Side-chain replacements in a minibinder against fructose-6-phosphate aldolase

The target was fructose-6-phosphate aldolase from Bacteroidota, possibly a single domain of it.

Target sequence: MYILKTKGTAKIPDYVQIRDAEFILSSHFTLKEMNASLSRNGMAKYKDRLMGIINDLPFGELKQFDL

Starting binder: SKEELEIILRLVKGFKADFKGAMSDPDKAKEIFLVAVAAIDQMNNDDVKKIMEDKKTKDLKDDLLANVDNLDNQDALKFFDLVIKGLEEKIAQN

Every structure and binding outcome here came from computation, and nothing was measured.

The first design carried L11V/E31W and, per the model, probably had lower affinity than the starting binder. In the binder's first helix, L11 had rested against target R19 and F23; the shorter valine kept F23 but traded R19 for L62. In the second helix, tryptophan preserved E31's hydrogen bond to target Y15 and added I12 and P13, while binder V35 lost target H28. Either replacement could have been responsible, and the starting binder remained the working design.

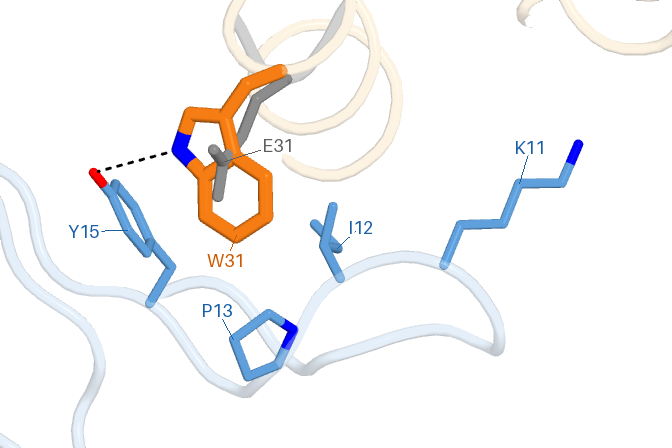
E31W near target I12, P13 and Y15, with the old side chain in gray, the new one in orange and target residues in blue. Here and below, any dashes link polar atoms that lie close in one sampled model; only those that persist from model to model count as bonds in the text.

G14I/F15L, both in the first helix, computed as negative for binding. Isoleucine settled against target F23, which glycine had only grazed, but leucine nearly gave up F15's contact with target R19. Binder D69 also gained a salt bridge to target K11. The flat ring lying against arginine may have been worth more than these gains.

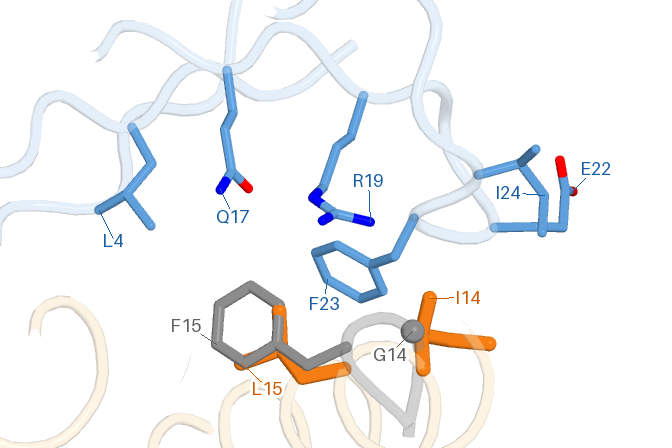
G14I/F15L with target Q17, R19 and F23.

The sequence containing N44D/E53G was predicted to bind about as tightly as the working design. Binder loop position 44 only brushed target G60 with either side chain, and position 53 in the third helix had no lasting contact. Neither replacement was kept.

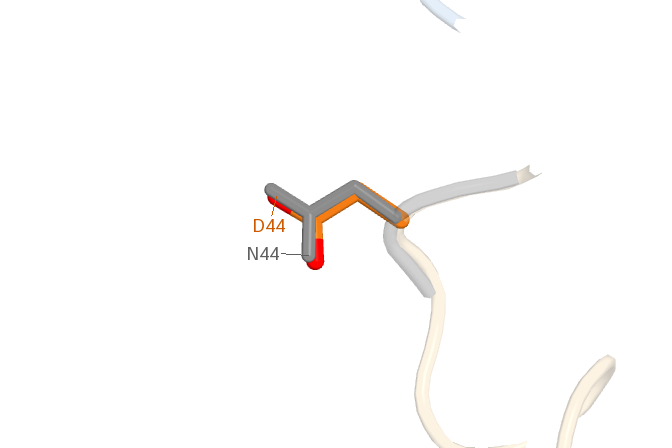
N44D, with no target residue close enough to show.

The D18Q variant was modelled to engage the target far less strongly. D18, in the binder's first helix, had formed a salt bridge with target R19, and neutral glutamine offered only a hydrogen bond. Binder F15 also shifted from R19 to Q17, and V35 lost target H28. The negative charge probably mattered both in itself and for holding R19 in place.

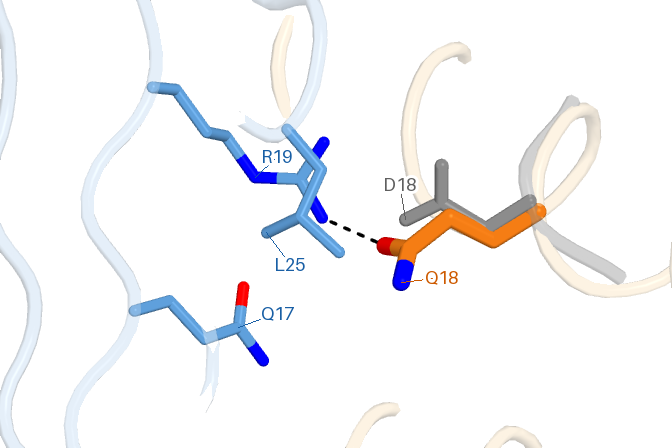
D18Q with target Q17, R19 and L25.

For the D18R variant, predicted binding deteriorated sharply. Arginine touched target L25 and hydrogen bonded to H28, and binder I7 and R10 found new partners. However, the salt bridge vanished, as did the F15 and V35 contacts lost with glutamine. Together, the two designs suggested that target R19 needed an acidic partner.

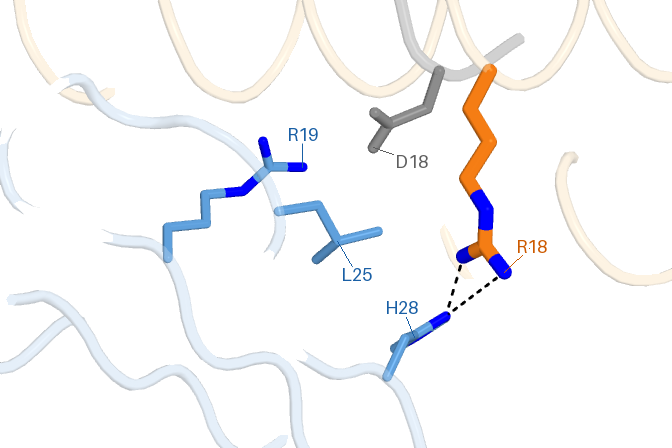
D18R with target R19, L25 and H28.

Per the model, Q42D probably lowered affinity by a large margin. Q42, in the binder's second helix, had lain along target T6 and K7 and hydrogen bonded to the K7 backbone. Aspartate kept that bond and gained F59 and G60, but let go of T6. Further off, binder I7 and A39 gained contacts while E31 stopped resting against target Y15. The shorter, charged side chain may have shifted the binder into a poorer fit.

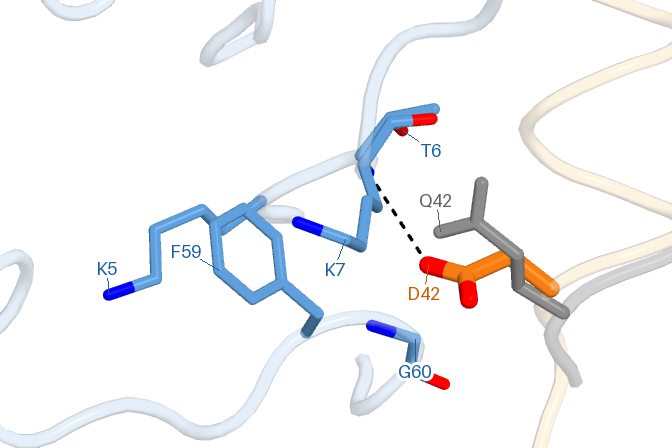
Q42D with target T6, K7, F59 and G60.

The computed effect of L34Y/N44F on binding was strongly negative. L34, in the binder's second helix, had nestled against target K11 and I12, whereas tyrosine held only I12. Phenylalanine at 44 merely skimmed target F59 and G60. A poorly fitting ring at 34 was plausible, as was an exposed greasy loop residue, but this design could not separate them.

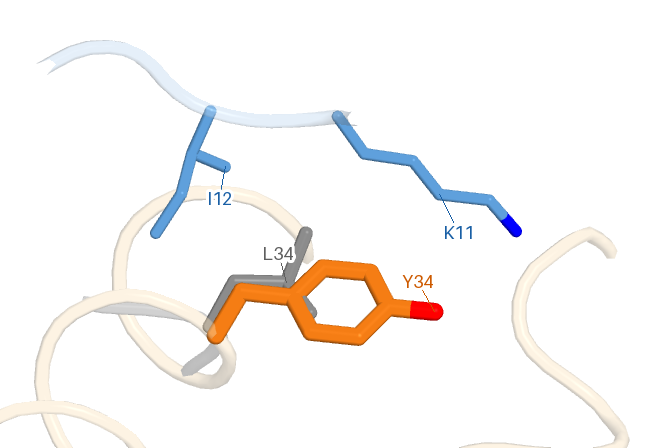
L34Y with target K11 and I12.

The sequence containing I32F was predicted to bind more tightly. Isoleucine, in the second helix, had made no consistent contact, but phenylalanine reached target L25 and H28. Binder F15 also gained target L4 and D18 gained L25, although V35 lost H28. The larger ring probably covered a leucine and histidine surface that isoleucine could not reach. This became the working design.

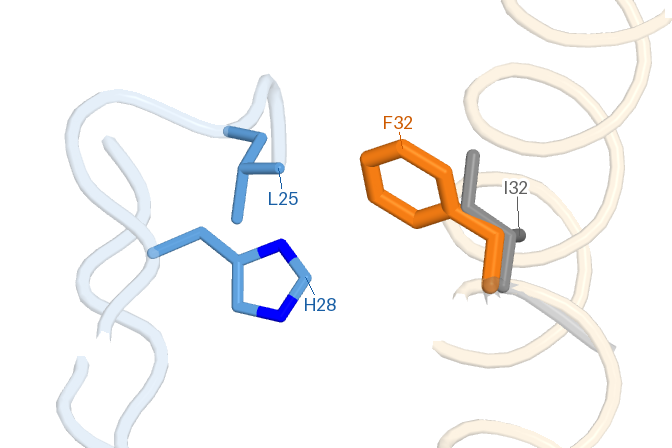
I32F with target L25 and H28.

The A66K variant was expected to engage the target about as strongly as the working design. Neither alanine nor lysine at this fourth-helix position made lasting contact, so the new charge had no evident partner. It was not carried forward.

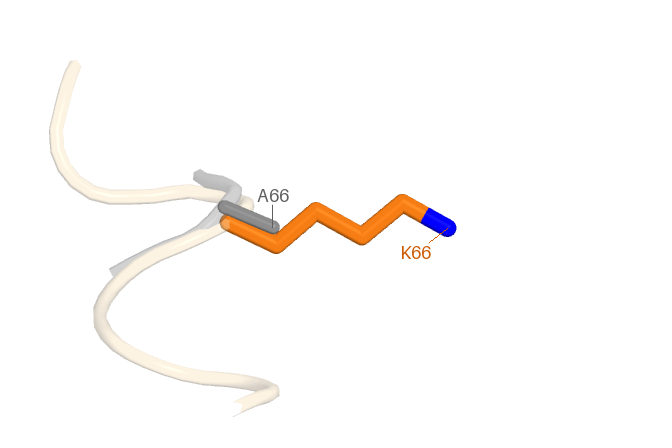
A66K, with no target residue near enough to draw.

For the E3K/N94Q variant, predicted binding improved. These positions, at opposite ends of the binder, had no stable target contact before or after. Binder R10 did gain a hydrogen bond to the backbone of target A21, but the contacts did not explain why, or which replacement helped. Both joined I32F in the working design.

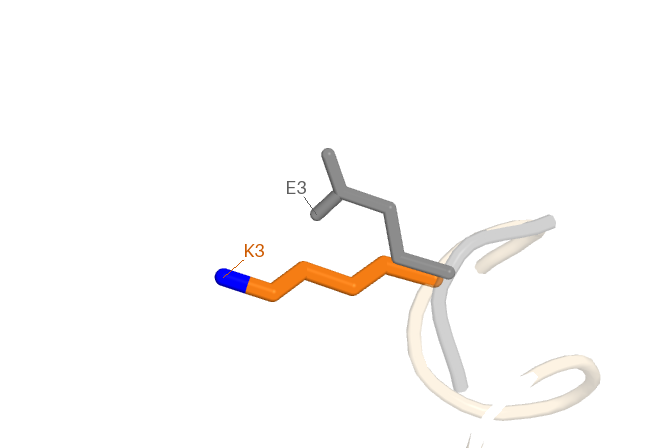
E3K, with no target residue within drawing range.

Per the model, V35Y probably lowered affinity. V35, in the second helix, had sat among target I12, Y15 and H28. Tyrosine kept the latter two, reached Q17 and hydrogen bonded to T6, but lost I12. A compact hydrophobic side chain apparently suited this spot better than a long ring with a polar tip.

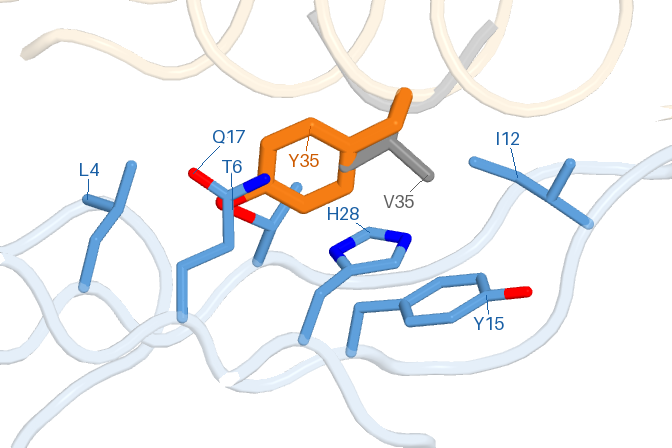
V35Y with target T6, I12, Y15, Q17 and H28.

D46P/L65E computed as roughly flat for binding and was not kept. Position 46, in the binder's third helix, stayed clear of the target. L65, in the fourth, had hydrogen bonded to target K11 through its own backbone, which glutamate could do equally well.

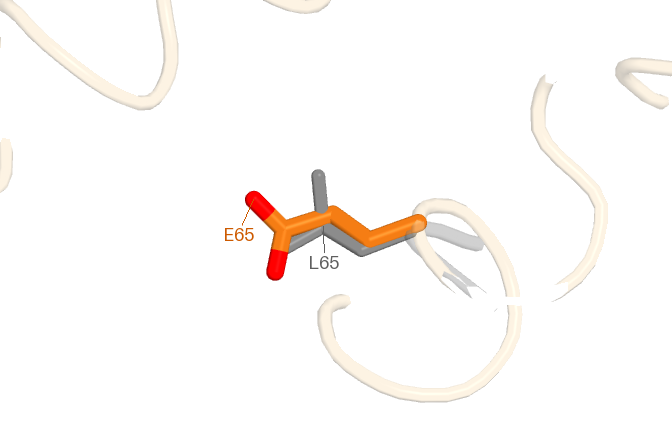
L65E, with no target residue close enough to appear.

The sequence containing R10L/L11A was predicted to bind far more loosely. Leucine at 10 touched target E22 and F23 but could not supply arginine's hydrogen bond to the A21 backbone. L11 had spanned target R19, F23 and L62, while alanine reached only F23, and binder I7 lost F23 as well. The first helix thus gave up both polar and hydrophobic contact, in shares that could not be assigned.

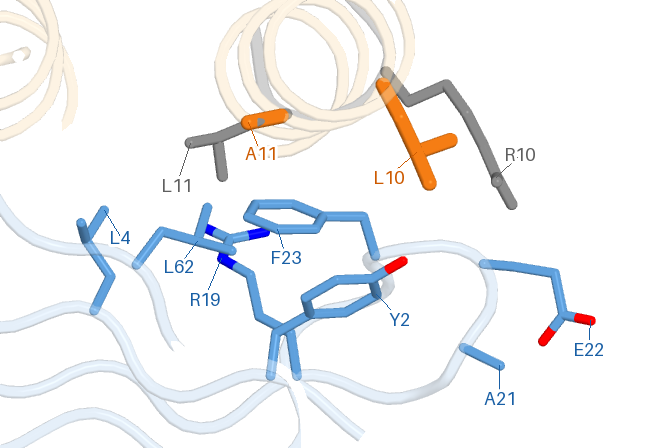
R10L/L11A with target R19, A21, E22, F23 and L62.

The T57V variant was modelled to engage the target about as strongly as before. Exchanging a hydroxyl for a methyl at this fourth-helix position, which had no regular contact either way, left the working design unchanged.

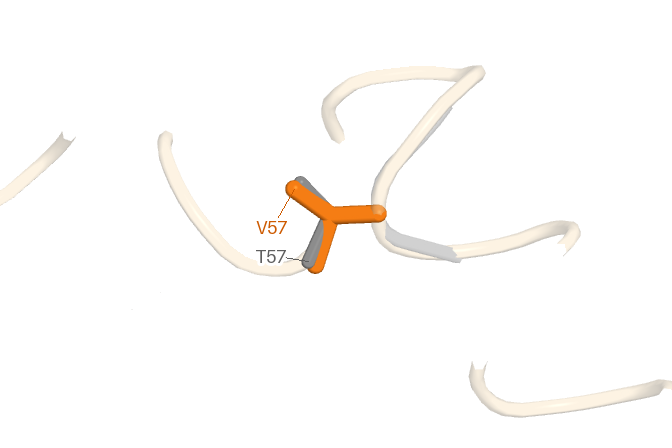
T57V, with no target residue near enough to show.

For the F15L/L65A variant, predicted binding deteriorated. F15 had lain against target L4 and R19, but leucine only grazed Q17 and R19. With alanine at 65, the backbone bond to target K11 was lost, and binder I7 also left F23. Both designs containing F15L had fared worse, which pointed toward the ring without isolating it.

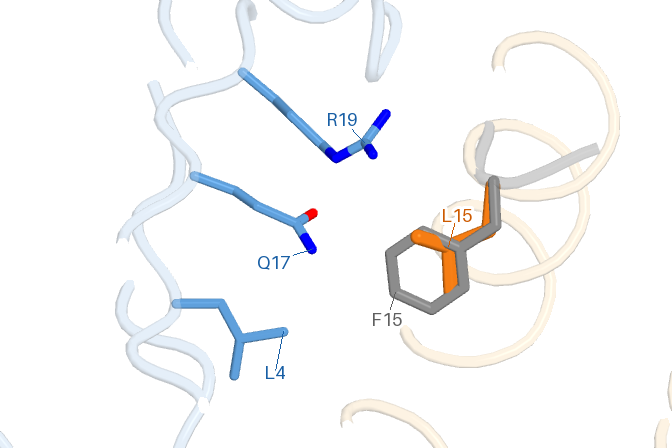
F15L with target L4, Q17 and R19.

Per the model, L65E alone probably did little to affinity. The binder backbone again held its hydrogen bond to target K11, consistent with that contact not needing leucine in particular. L65 stayed in the working design.

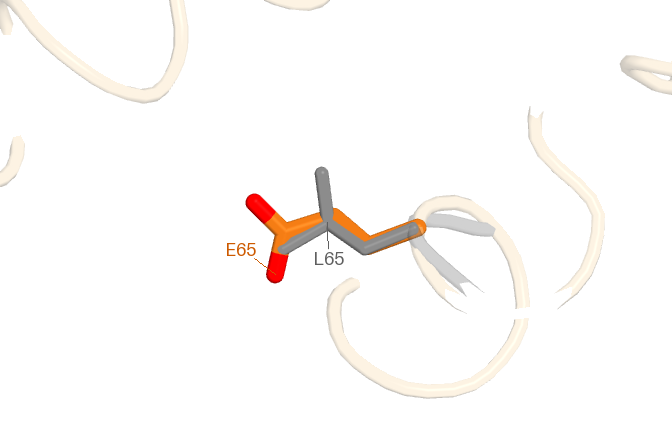
L65E on its own, with no target residue in drawing range.

V68E computed as about neutral for binding. Glutamate in this binder loop kept valine's contact with target K11 and added a salt bridge, while binder L34 lost K11. The two effects may have cancelled, or an exposed ion pair may have been worth little in water. Valine stayed.

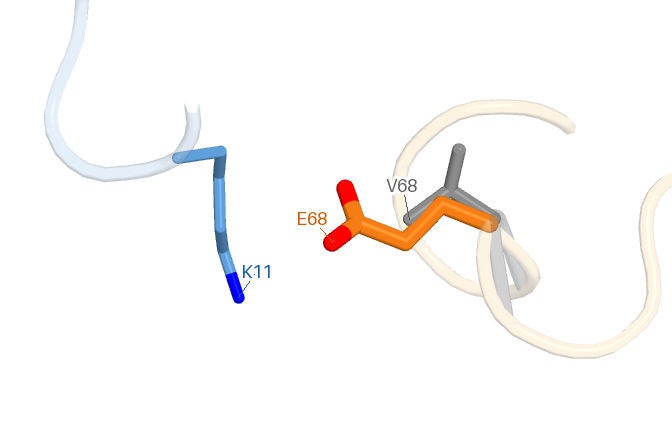
V68E with target K11.

The sequence containing I7L/L34W was predicted to bind more loosely. Leucine in the first helix retained target F23 and added Y2. Tryptophan kept L34's partners, target K11 and I12, but neighboring binder V35 lost I12 while A39 gained target T6. As with tyrosine, a bulky ring at 34 may have fitted awkwardly, though neither was tried alone.

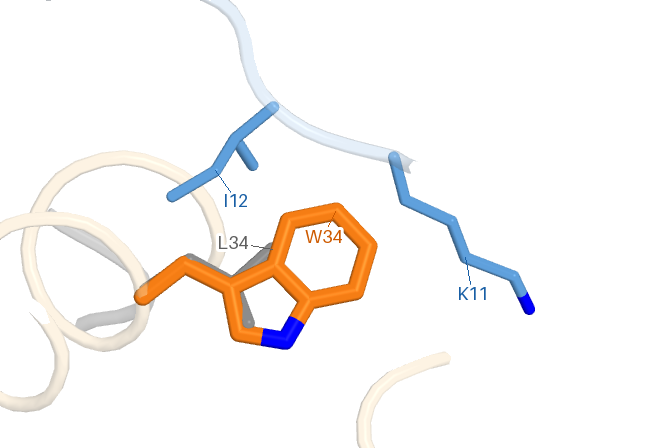
L34W with target K11 and I12.

The N73P variant was expected to engage the target about as strongly as the working design. This fifth-helix position had no persistent contact as asparagine or proline, and the replacement was not kept.

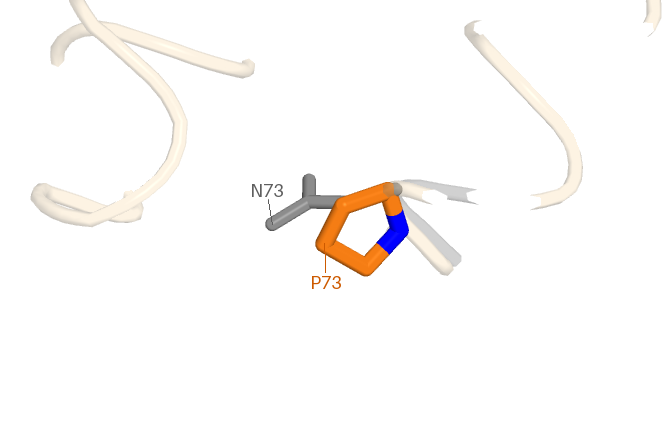
N73P, with no target residue close enough to draw.

The best design overall carried E3K/I32F/N94Q. It was predicted to bind far better than the starting binder, and its interface was modelled with confidence.

Final binder: SKKELEIILRLVKGFKADFKGAMSDPDKAKEFFLVAVAAIDQMNNDDVKKIMEDKKTKDLKDDLLANVDNLDNQDALKFFDLVIKGLEEKIAQQ

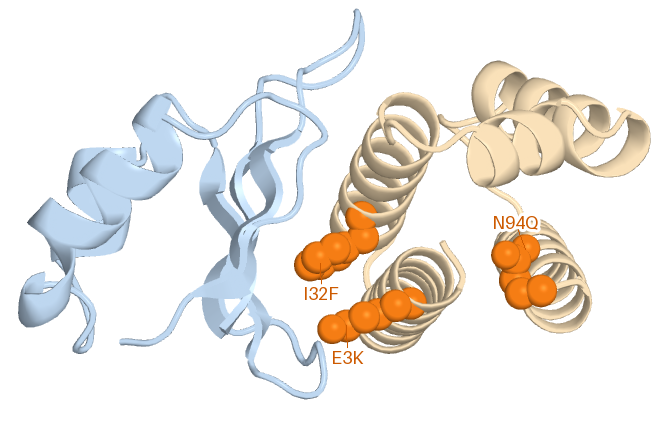
The final complex, with the target in pale blue, the binder in pale orange and the side chains changed from the start as orange spheres.

Against this target, the predictions favored an interface carried by the binder's first two helices. Single replacements gave the clearest guidance: an acid at binder 18 for target R19, an aromatic ring at 32 over target L25 and H28, a compact hydrophobic residue at 35 against target I12, Y15 and H28, and glutamine at 42 along target T6 and K7.

Paired replacements more tentatively supported binder I7, R10 and L11 around target F23, with R10 bonding to the A21 backbone. They also supported F15 against target L4 and R19, E31 bonding to target Y15, and L34 beside target K11 and I12. Binder positions 65 and 68 tolerated glutamate near target K11, while K3 and Q94 were favored as a pair for unclear reasons.

The predictions argued against neutralizing or reversing the charge at 18, aspartate at 42 and tyrosine at 35, and less firmly against shrinking 11 or 15 or putting large rings at 34. New contacts alone were a poor guide, since several designs gained them while losing established ones and were predicted to bind more weakly.